Editing a nanobody against a gliding motility protein

The target is a gliding motility protein from a Flavobacteriales bacterium, possibly a single domain of it.

Target sequence: MKLFFCFLFLISSILSFSNEKINEEIIDDIVTKISGYKNISIDFDLLYENISLDIKTNKKGKLILENDKFSIDLDEQIIINNGDIQWTYLKDINEVQISNNELTVGVSNLSDLFKISKNDYKILFLKDEVNFYLIELIPKTIKSFIKIQIKFQKQNKEISEIKVFDKEGGKFIYSINKLKYDLEINSFYFDTSKFPGIEIIDLR

Starting nanobody, numbered sequentially along the chain: QVQLQESGGGLVQAGGSLRLSCAASGSDIFGAPMGWYRQAPGKQREFVAISRGENTYAAGSVKGRFTISRDNAKNTVYLQMNSLEPEDTAVYYCNVNAEIDKYWGQGTQVTVSA

In silico complex, binder last:
Amino acid sequence: MKLFFCFLFLISSILSFSNEKINEEIIDDIVTKISGYKNISIDFDLLYENISLDIKTNKKGKLILENDKFSIDLDEQIIINNGDIQWTYLKDINEVQISNNELTVGVSNLSDLFKISKNDYKILFLKDEVNFYLIELIPKTIKSFIKIQIKFQKQNKEISEIKVFDKEGGKFIYSINKLKYDLEINSFYFDTSKFPGIEIIDLR
Amino acid sequence: QVQLQESGGGLVQAGGSLRLSCAASGSDIFGAPMGWYRQAPGKQREFVAISRGENTYAAGSVKGRFTISRDNAKNTVYLQMNSLEPEDTAVYYCNVNAEIDKYWGQGTQVTVSA
């Protein structure tokens, strides 16, 4: 009787340790893939939702990212950041605003995801579903967001959904339609000569 | 939705002053540029002034006469309009330009009589 209970306890401990090692390997593989892109292009659908404020906004967008530099093309605006300067082009009024890098709440948080370091985030394995893994990234430093959840597809080993939780109770839900990497990327700047009559606002 | 509440418009004689205010609420407006645009009858909406952080910018036509300021704790932007001219007659719109979307107030009428 006592020997039988000791054997069951030992088997349970071995199975628990084995599962933790498998989960850690899965997390390591996901993080290595995400942080290993030299450059990426992502076509996405965005749902921003803040239920307590009765806010719900749907957008389509494209992110191009290389190192600290990014370009985000949304329905009504283009945001370009070269790591030092940000251009925000407002399509409907043909206006570009030029600013320094500043902490913002918005779509630019998506660019941070593809430069993660395991040292900067606490990473939790949330779910092992039939078709995907769900992991959660909690920043160790101050960010414009509380946490990120990533849905990682098992079959093609690609991100299918990214959920960013902001500090105001809002959620950015990015559904990934297409991801490309190893692209030939033009420079990250806004060429005003392509926009006749543009209003230029320098907020630096 | 982000909500913008404008106040301070009205009728004033040329050379007079008005102060517009706009309070904003919404979780995606932290750090976003806030500013003022105006639209006169039969004309396109035009830029007036904008504030982001400690930086401001004003259109050439109002520079030196209009001053924008911001109270970040209240998410409120102000437009002090001095030396008003009849050409300043317009509906003045508050704007917040967040990365997710751009938001407009309902507008406040400013009328400058000769």
């Amino acid at each position: 009787m006592k020997l039988f209970f000791c054997f069951l306890f030992l088997i349970s401990s071995i199975l628990s340790f084995s599962n933790e090692k498998i989960n850690e390997e899965i997390i390591d593989d996901i993080v290595t893939k995400i942080s290993g892109y030299k450059n990426i292009s992502i076509d996405f659908d965005l749902l921003y939702e803040n239920i307590s404020l009765d806010i719900k906004t749907n957008k389509k967008g494209k992110l191009i990212l290389e190192n600290d530099k990014f370009s985000i093309d949304l329905d009504e605006q283009i945001i370009i950041n070269n790591g030092d300067i940000q251009w925000t082009y407002l399509k409907d009024i043909n206006e570009v605003q030029i600013s320094n890098n500043e902490l913002t709440v918005g779509v630019s948080n998506l660019s941070d995801l593809f430069k993660i370091s395991k040292n900067d985030y606490k990473i939790l394995f949330l779910k092992d579903e039939v078709n995907f893994y769900l992991i959660e990234l909690i920043p160790k430093t101050i960010k414009s967001f509380i946490k990120i959840q990533i849905k990682f597809q098992k079959q093609n080993k690609e991100i299918s959904e990214i959920k960013v939780f902001d500090k105001e109770g809002g959620k950015f839900i990015y559904s990934i339609n297409k991801l490309k990497y190893d692209l030939e990327i033009n420079s990250f700047y806004f060429d005003t000569s392509k926009f006749p009559g543009i209003e230029i606002i320098d907020l630096r | 939705q982000v909500q913008l509440q404008e106040s301070g418009g009205g009728l004033v004689q040329a050379g007079g002053s008005l102060r517009l205010s706009c309070a904003a609420s919404g979780s995606d407006i932290f750090g976003a540029p806030m500013g003022w645009y105006r639209q006169a009858p039969g004309k396109q909406r035009e830029f007036v002034a904008i504030s982001r952080g400690e930086n401001t910018y004003a259109a050439g036509s109002v520079k030196g006469r209009f001053t924008i300021s911001r109270d970040n704790a209240k998410n409120t932007v102000y437009l002090q309009m001095n030396s008003l001219e009849p050409e300043d007659t317009a509906v003045y719109y508050c704007n917040v330009n967040a990365e997710i979307d751009k938001y407009w107030g309902q507008g406040t009428q400013v009328t400058v009589s000769a």

All structures here are computer models, and every effect on binding is predicted from them rather than measured.

Problem: What does I29F/E99Y do to the starting binder? I29 in CDR1 has no stable target contact. E99 in CDR3 lies against target I79 and G106 and hydrogen-bonds to Q77, V107 and S108.

Solution: The pair is predicted to improve binding and becomes the baseline. F29 also lacks stable contacts, but Y99 settles among target I72, L74, I79, V107 and F172 and hydrogen-bonds to Y174. A ring probably suits this greasy patch better than a carboxylate, though neither edit is tested alone.

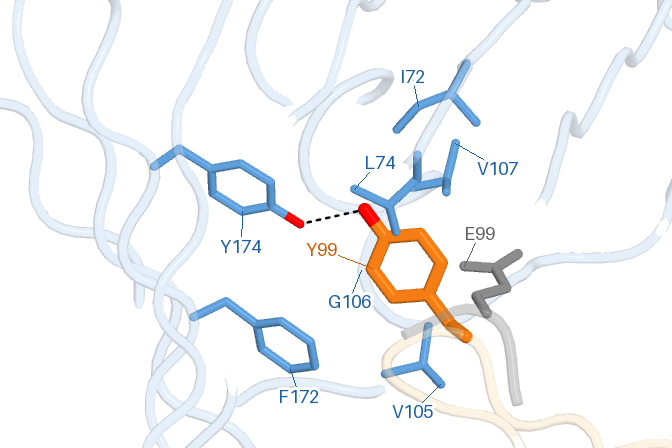
E99Y near target L74, V107, F172 and Y174, with the old side chain gray, the new one orange and target residues blue. Each close-up shows one of several predicted models, with close polar atoms joined by dashes; some don't hold up in repeat predictions, and the text doesn't count them.

Problem: How does N55L/I100N fare? The binder's N55 in CDR2 hydrogen-bonds to the backbone of target L203, while I100 in CDR3 rests on target L46, Y48, T57 and F172.

Solution: Predicted affinity falls sharply, so the baseline stands. The pose shifts, L55 only grazes the target, and N100 trades isoleucine's contacts for target V107 and a backbone bond to Q77. An amide on a largely nonpolar surface is a likely cost, possibly compounded by the lost CDR2 bond.

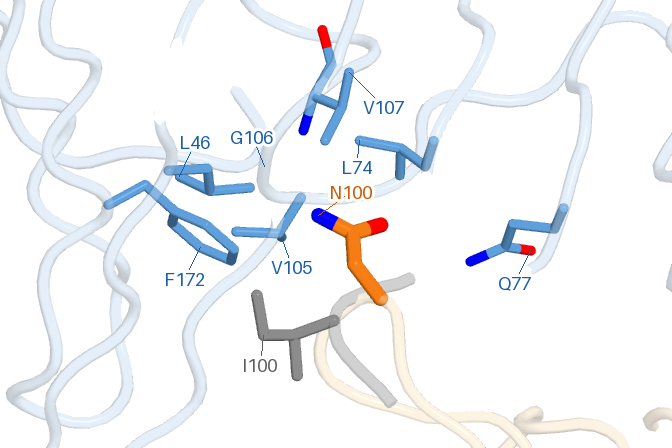
I100N with target L46, L74, Q77, V107 and F172.

Problem: What follows from D28V/Y99F? The binder's D28 in CDR1 bonds through its backbone to target E168, bringing like charges close. Y99 occupies the nonpolar patch and bonds to target Y174.

Solution: Predicted affinity holds steady, and neither edit is kept. V28 meets target Y48 and I55, while F99 retains most of the ring's contacts without the Y174 bond. The hydroxyl seems dispensable, unless the valine offsets its loss.

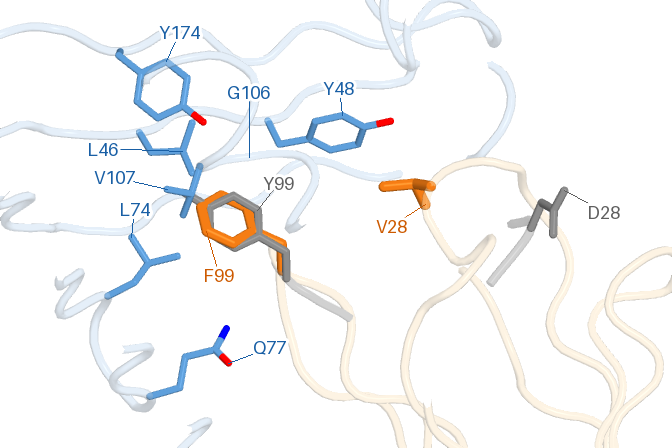
Y99F and D28V with target Y48, L74, V107 and Y174.

Problem: What is the effect of I50V/N97G? The binder's I50 in CDR2 leans on target L203, and N97 in CDR3 on target L90.

Solution: This variant is predicted to impair binding severely and is dropped. No reliable bound arrangement emerges, so there are no new contacts to interpret. Valine may reach L203 less well and glycine may loosen CDR3, but both ideas are conjecture.

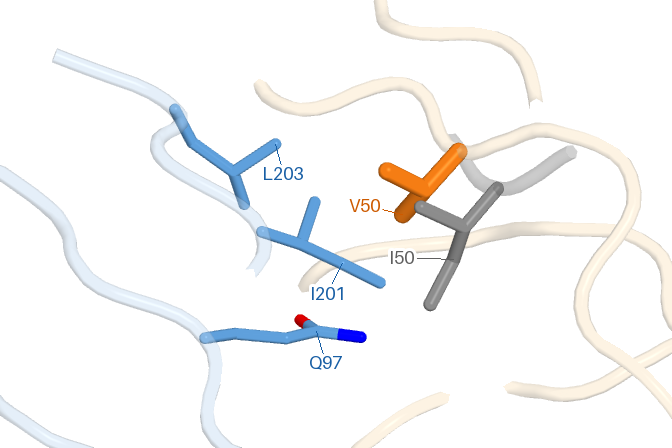
I50V with target Q97, I201 and L203.

Problem: How does CDR2 respond to N55F/Y57R? The binder's N55 bonds to the backbone of target L203, and Y57 lies on target I201 and D202.

Solution: Predicted binding is about the same, and the baseline remains. F55 makes only glancing contact, while R57 runs along target I201 and L203 and bonds to the D202 backbone. One backbone bond may simply replace another.

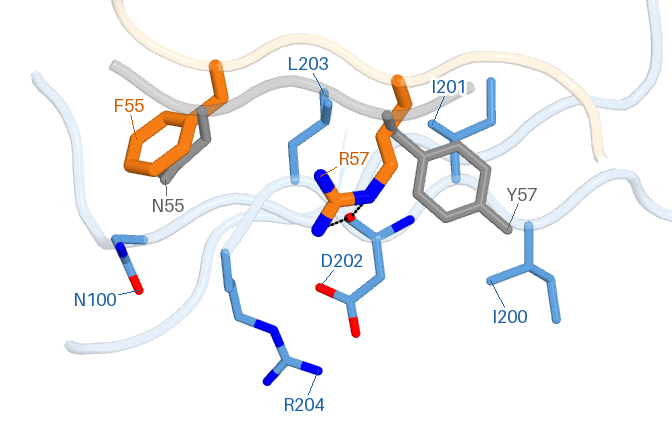
Y57R and N55F with target I201, D202, L203 and R204.

Problem: What happens with Y57S/K102L? The binder's Y57 covers target I201 and D202, and K102 in CDR3 forms a salt bridge with target D92.

Solution: Predicted affinity rises, and both edits enter the baseline. S57 hardly reaches the target, but L102 sits against target L90. The binder's N97 now bonds to target Q77, and Y99 leaves Q77 and L74. Nonpolar contact may be worth more here than the salt bridge, though the gain belongs to the pair.

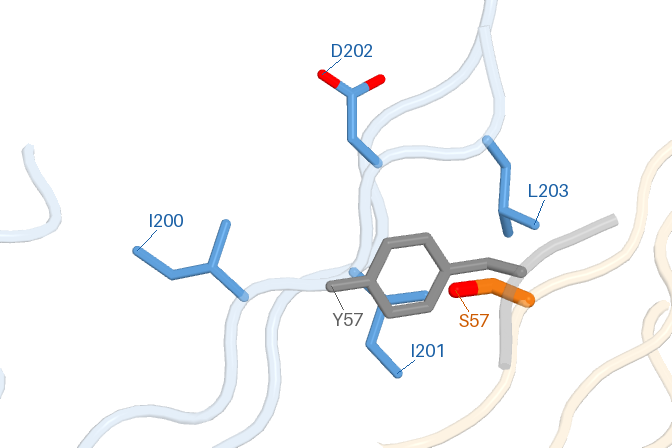
Y57S with target I201, D202 and L203.

Problem: What comes of G26Q/R52P? The binder's G26 in CDR1 brushes target L53 and I55, and R52 in CDR2 rests on target L203.

Solution: The edits are predicted to impair binding and are discarded. Q26 adds little contact and P52 still touches L203, but the pose moves and the binder's Q1 loses its backbone bond to target L53. Removing glycine or introducing proline can restrict a loop, and either could be responsible.

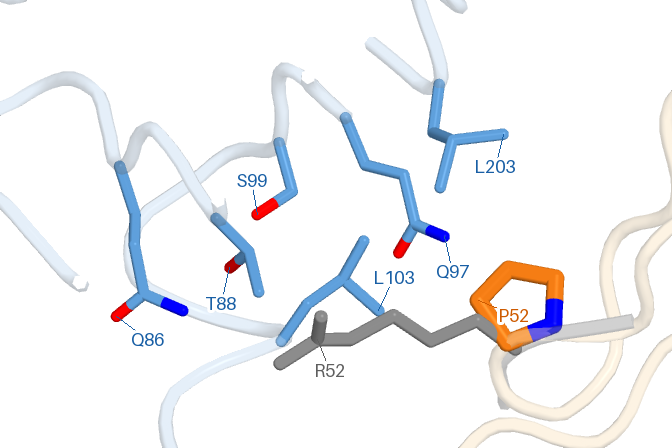
R52P with target T88, Q97, S99 and L203.

Problem: How does G26Y/T56Y compare with the baseline? The binder's G26 skims target L53 and I55, and T56 in CDR2 skims target L203.

Solution: Predicted affinity drops, and the baseline is retained. Y26 lies against L53 and I55, while Y56 stays marginal. Hydrogen bonds from the binder's Q1 to target L53 and from Y99 to target E168 disappear. The added bulk may disturb its surroundings more than it helps.

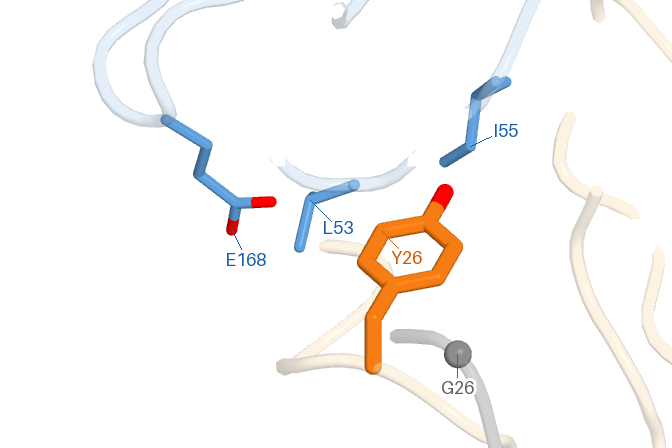
G26Y with target L53, I55 and E168.

Problem: What does I100L do alone? The binder's I100 currently touches target L46 and F172.

Solution: It is predicted to improve binding and joins the baseline. L100 keeps both contacts and also reaches target L74 and V107. Leucine branches farther from the backbone than isoleucine, which probably lets it fill this hydrophobic pocket more fully.

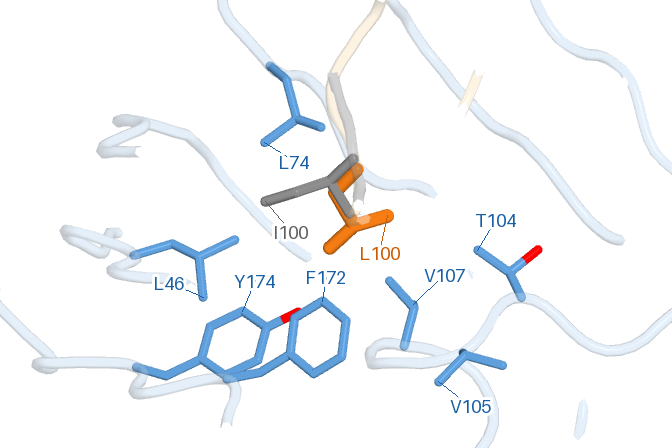
I100L with target L46, L74, V107 and F172.

Problem: What about L100Q? The binder's L100 sits among target L46, L74, V107 and F172.

Solution: Predicted affinity declines, so leucine stays. Q100 still meets L74, V107 and F172 but loses L46. Burying an amide with no evident hydrogen-bond partner likely costs more than these contacts repay.

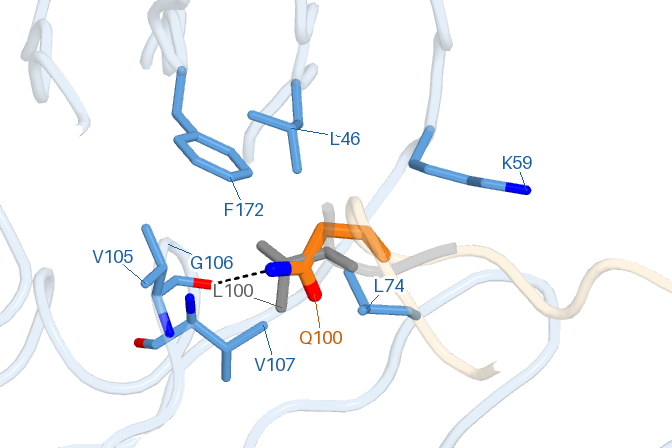
L100Q with target L46, L74, V107 and F172.

Problem: How does R52K/L100F perform? In the baseline, the binder's R52 touches target S99 and forms a salt bridge with E102, while L100 fills the hydrophobic pocket.

Solution: Predicted binding barely changes, and the edits are not adopted. K52 preserves the salt bridge and bonds to target S99. F100 keeps leucine's contacts and extends to target K59, I79 and T104, while the binder's D101 loses its packing against K59. The pocket appears to accept a ring without rewarding the extra size.

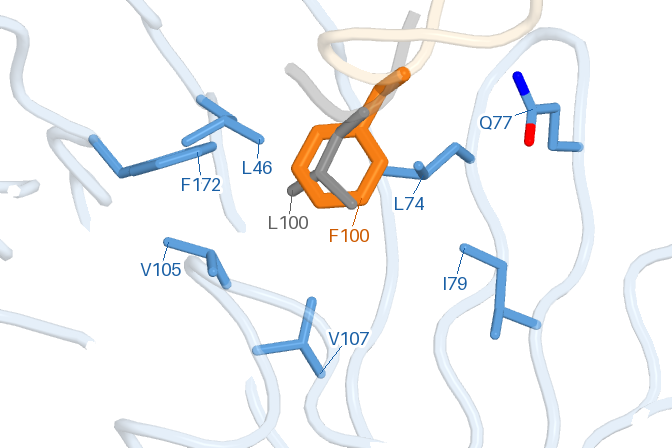
L100F with target L46, L74, I79, V107 and F172.

Problem: What results from G26K/Y99G? The binder's G26 scarcely meets target L53. Y99, having moved from its first site, now lies on target Y48, I55 and E168 and hydrogen-bonds to E168.

Solution: The variant is predicted to impair binding and is set aside. K26 gains a salt bridge with target D54, but G99 offers only a backbone bond to target Q77, and the binder's L100 loses target L46, V107 and F172. The ring may help seat its neighbor, although the edit at 26 could also contribute.

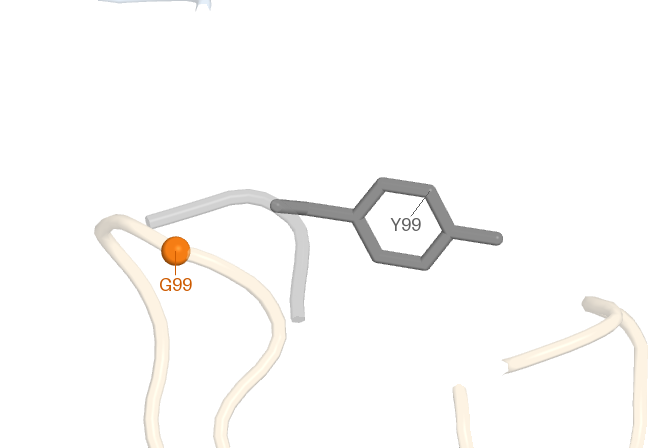
Y99G with the old binder laid onto the new pose and no target residue near enough to draw.

Problem: What is the effect of S27H? The binder's S27 in CDR1 lies against target E168.

Solution: Predicted affinity stays level, and serine remains. H27 contacts target L53 instead, apparently exchanging one modest contact for another.

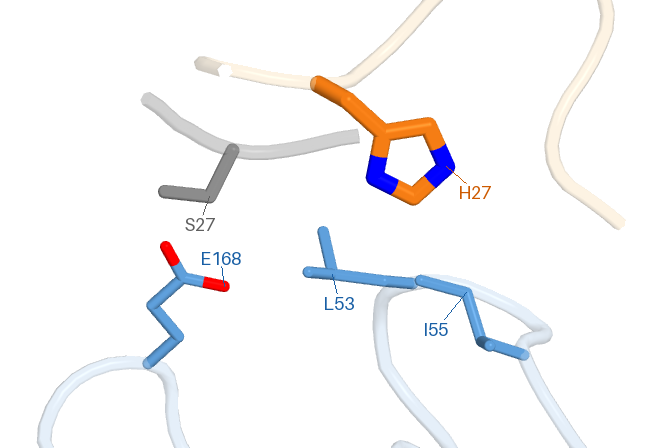
S27H with target L53, I55 and E168.

Problem: How does Y99F fare by itself? The binder's Y99 rests on target Y48, I55 and E168, with a hydrogen bond to E168.

Solution: No real change in binding is predicted, so the baseline keeps tyrosine. F99 holds on to Y48 and I55 but lets go of E168. This suggests that the ring matters more than its hydroxyl.

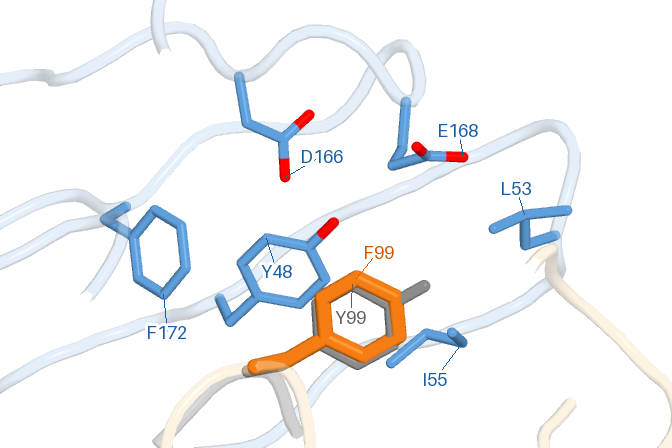
Y99F with target Y48, I55 and E168.

Problem: What does R52K/N55R do? The binder's R52 touches target S99 and pairs with E102, and N55 bonds to the backbone of target L203.

Solution: Predicted affinity is essentially unchanged, and the pair is left out. K52 maintains the salt bridge, while R55 lies along target L203 and R204 and bonds to the R204 backbone. Each seems to do much the same job as its predecessor.

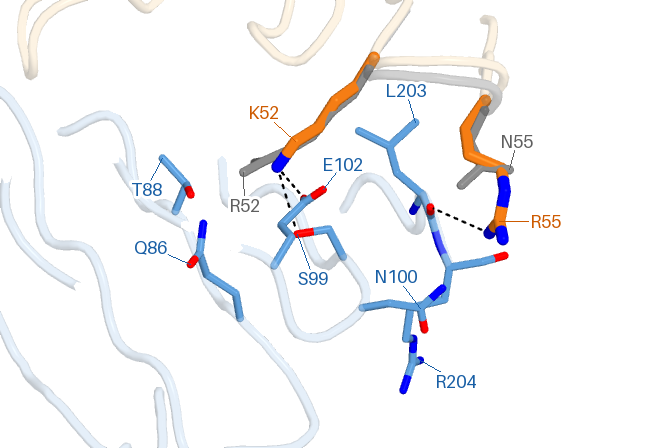
R52K and N55R with target S99, E102, L203 and R204.

Problem: What happens with L100R/Y103K? The binder's L100 contacts target L46, L74, V107 and F172, and Y103 in CDR3 brushes target I55 and T57.

Solution: Predicted affinity falls, and the baseline holds. R100 keeps F172 but turns toward target Y48 and T57, the binder's Y99 swings toward target I79, and K103 has no lasting contact. A charge probably suits the pocket poorly, though the two edits are not separated.

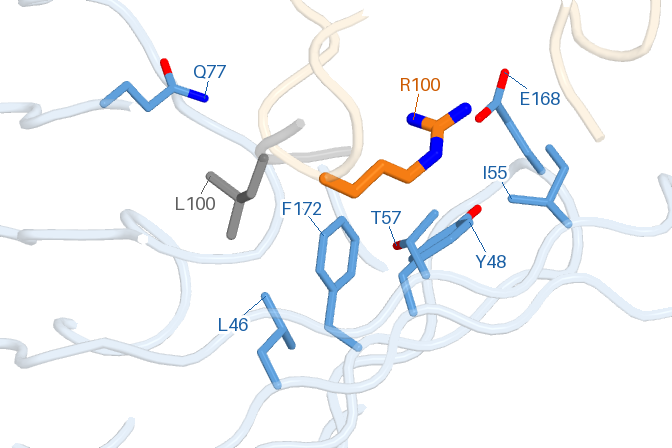
L100R with target L46, Y48, T57 and F172.

Problem: How does N55L/L100V turn out? The binder's N55 touches target L203 and bonds to its backbone, while L100 occupies the pocket beside target F172.

Solution: The pair is predicted to impair binding and is not kept. L55 touches L203 without the hydrogen bond, V100 reaches only target K59 and F172, and the binder's R52 loses its salt bridge. Valine may be too short for the pocket, but the CDR2 losses could matter too.

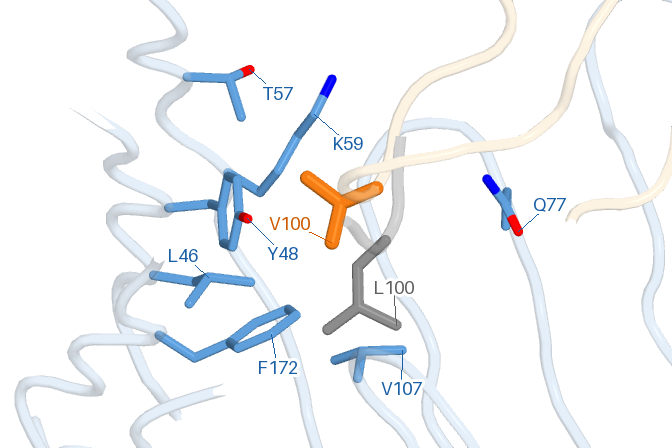
L100V with target L46, K59, V107 and F172.

Problem: What follows from S27N/S57N? The binder's S27 contacts target E168, and S57 only grazes target I201, D202 and L203.

Solution: Predicted binding remains comparable, leaving the baseline in place. N27 hydrogen-bonds to E168, and N57 touches I201 and bonds to the D202 backbone. These bonds may merely replace ones to water.

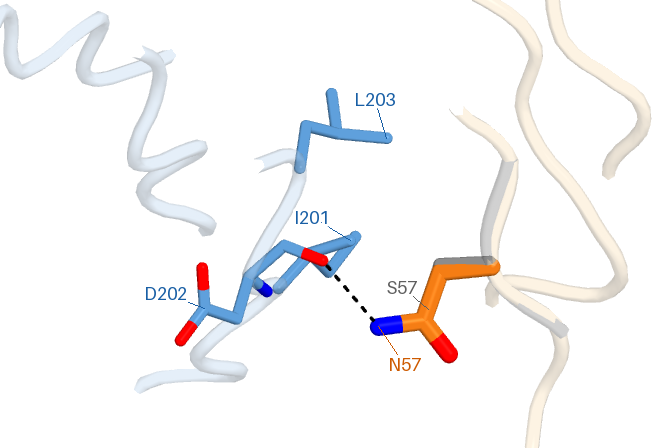
S57N with target I201, D202 and L203.

The best design overall carries I29F/Y57S/E99Y/I100L/K102L. Its predicted affinity is far higher than the starting binder's, and its interface is modeled with confidence.

Final sequence: QVQLQESGGGLVQAGGSLRLSCAASGSDFFGAPMGWYRQAPGKQREFVAISRGENTSAAGSVKGRFTISRDNAKNTVYLQMNSLEPEDTAVYYCNVNAYLDLYWGQGTQVTVSA

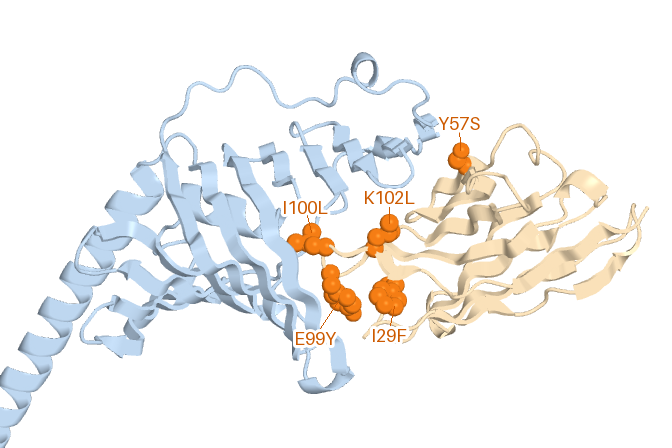
The final complex, with the target pale blue, the binder pale orange and side chains that differ from the start as orange spheres.

For this target, the predictions favor a hydrophobic CDR3. Binder position 100 has the clearest preference: leucine among target L46, L74, V107 and F172, with phenylalanine apparently tolerated. Position 99 favors an aromatic ring, finally placed on target Y48 and I55, with the hydroxyl optional. Leucine at 102 against target L90 is part of a favorable pair. Alongside these, the binder's N97 bonds to target Q77 and D101 pairs with target K59.

In CDR2, the models support keeping I50 against target L203 and arginine or lysine at 52 near target E102, while 57 accepts varied side chains, as does 27 in CDR1. The framework adds Y37 on target I93 and E95, and F47 on target I201.

The predictions argue against polar, charged or short side chains at binder position 100. Glycine at 97 or 99, valine at 50, proline at 52, leucine at 55 and replacements for G26 also warrant caution, although each appears only in paired edits.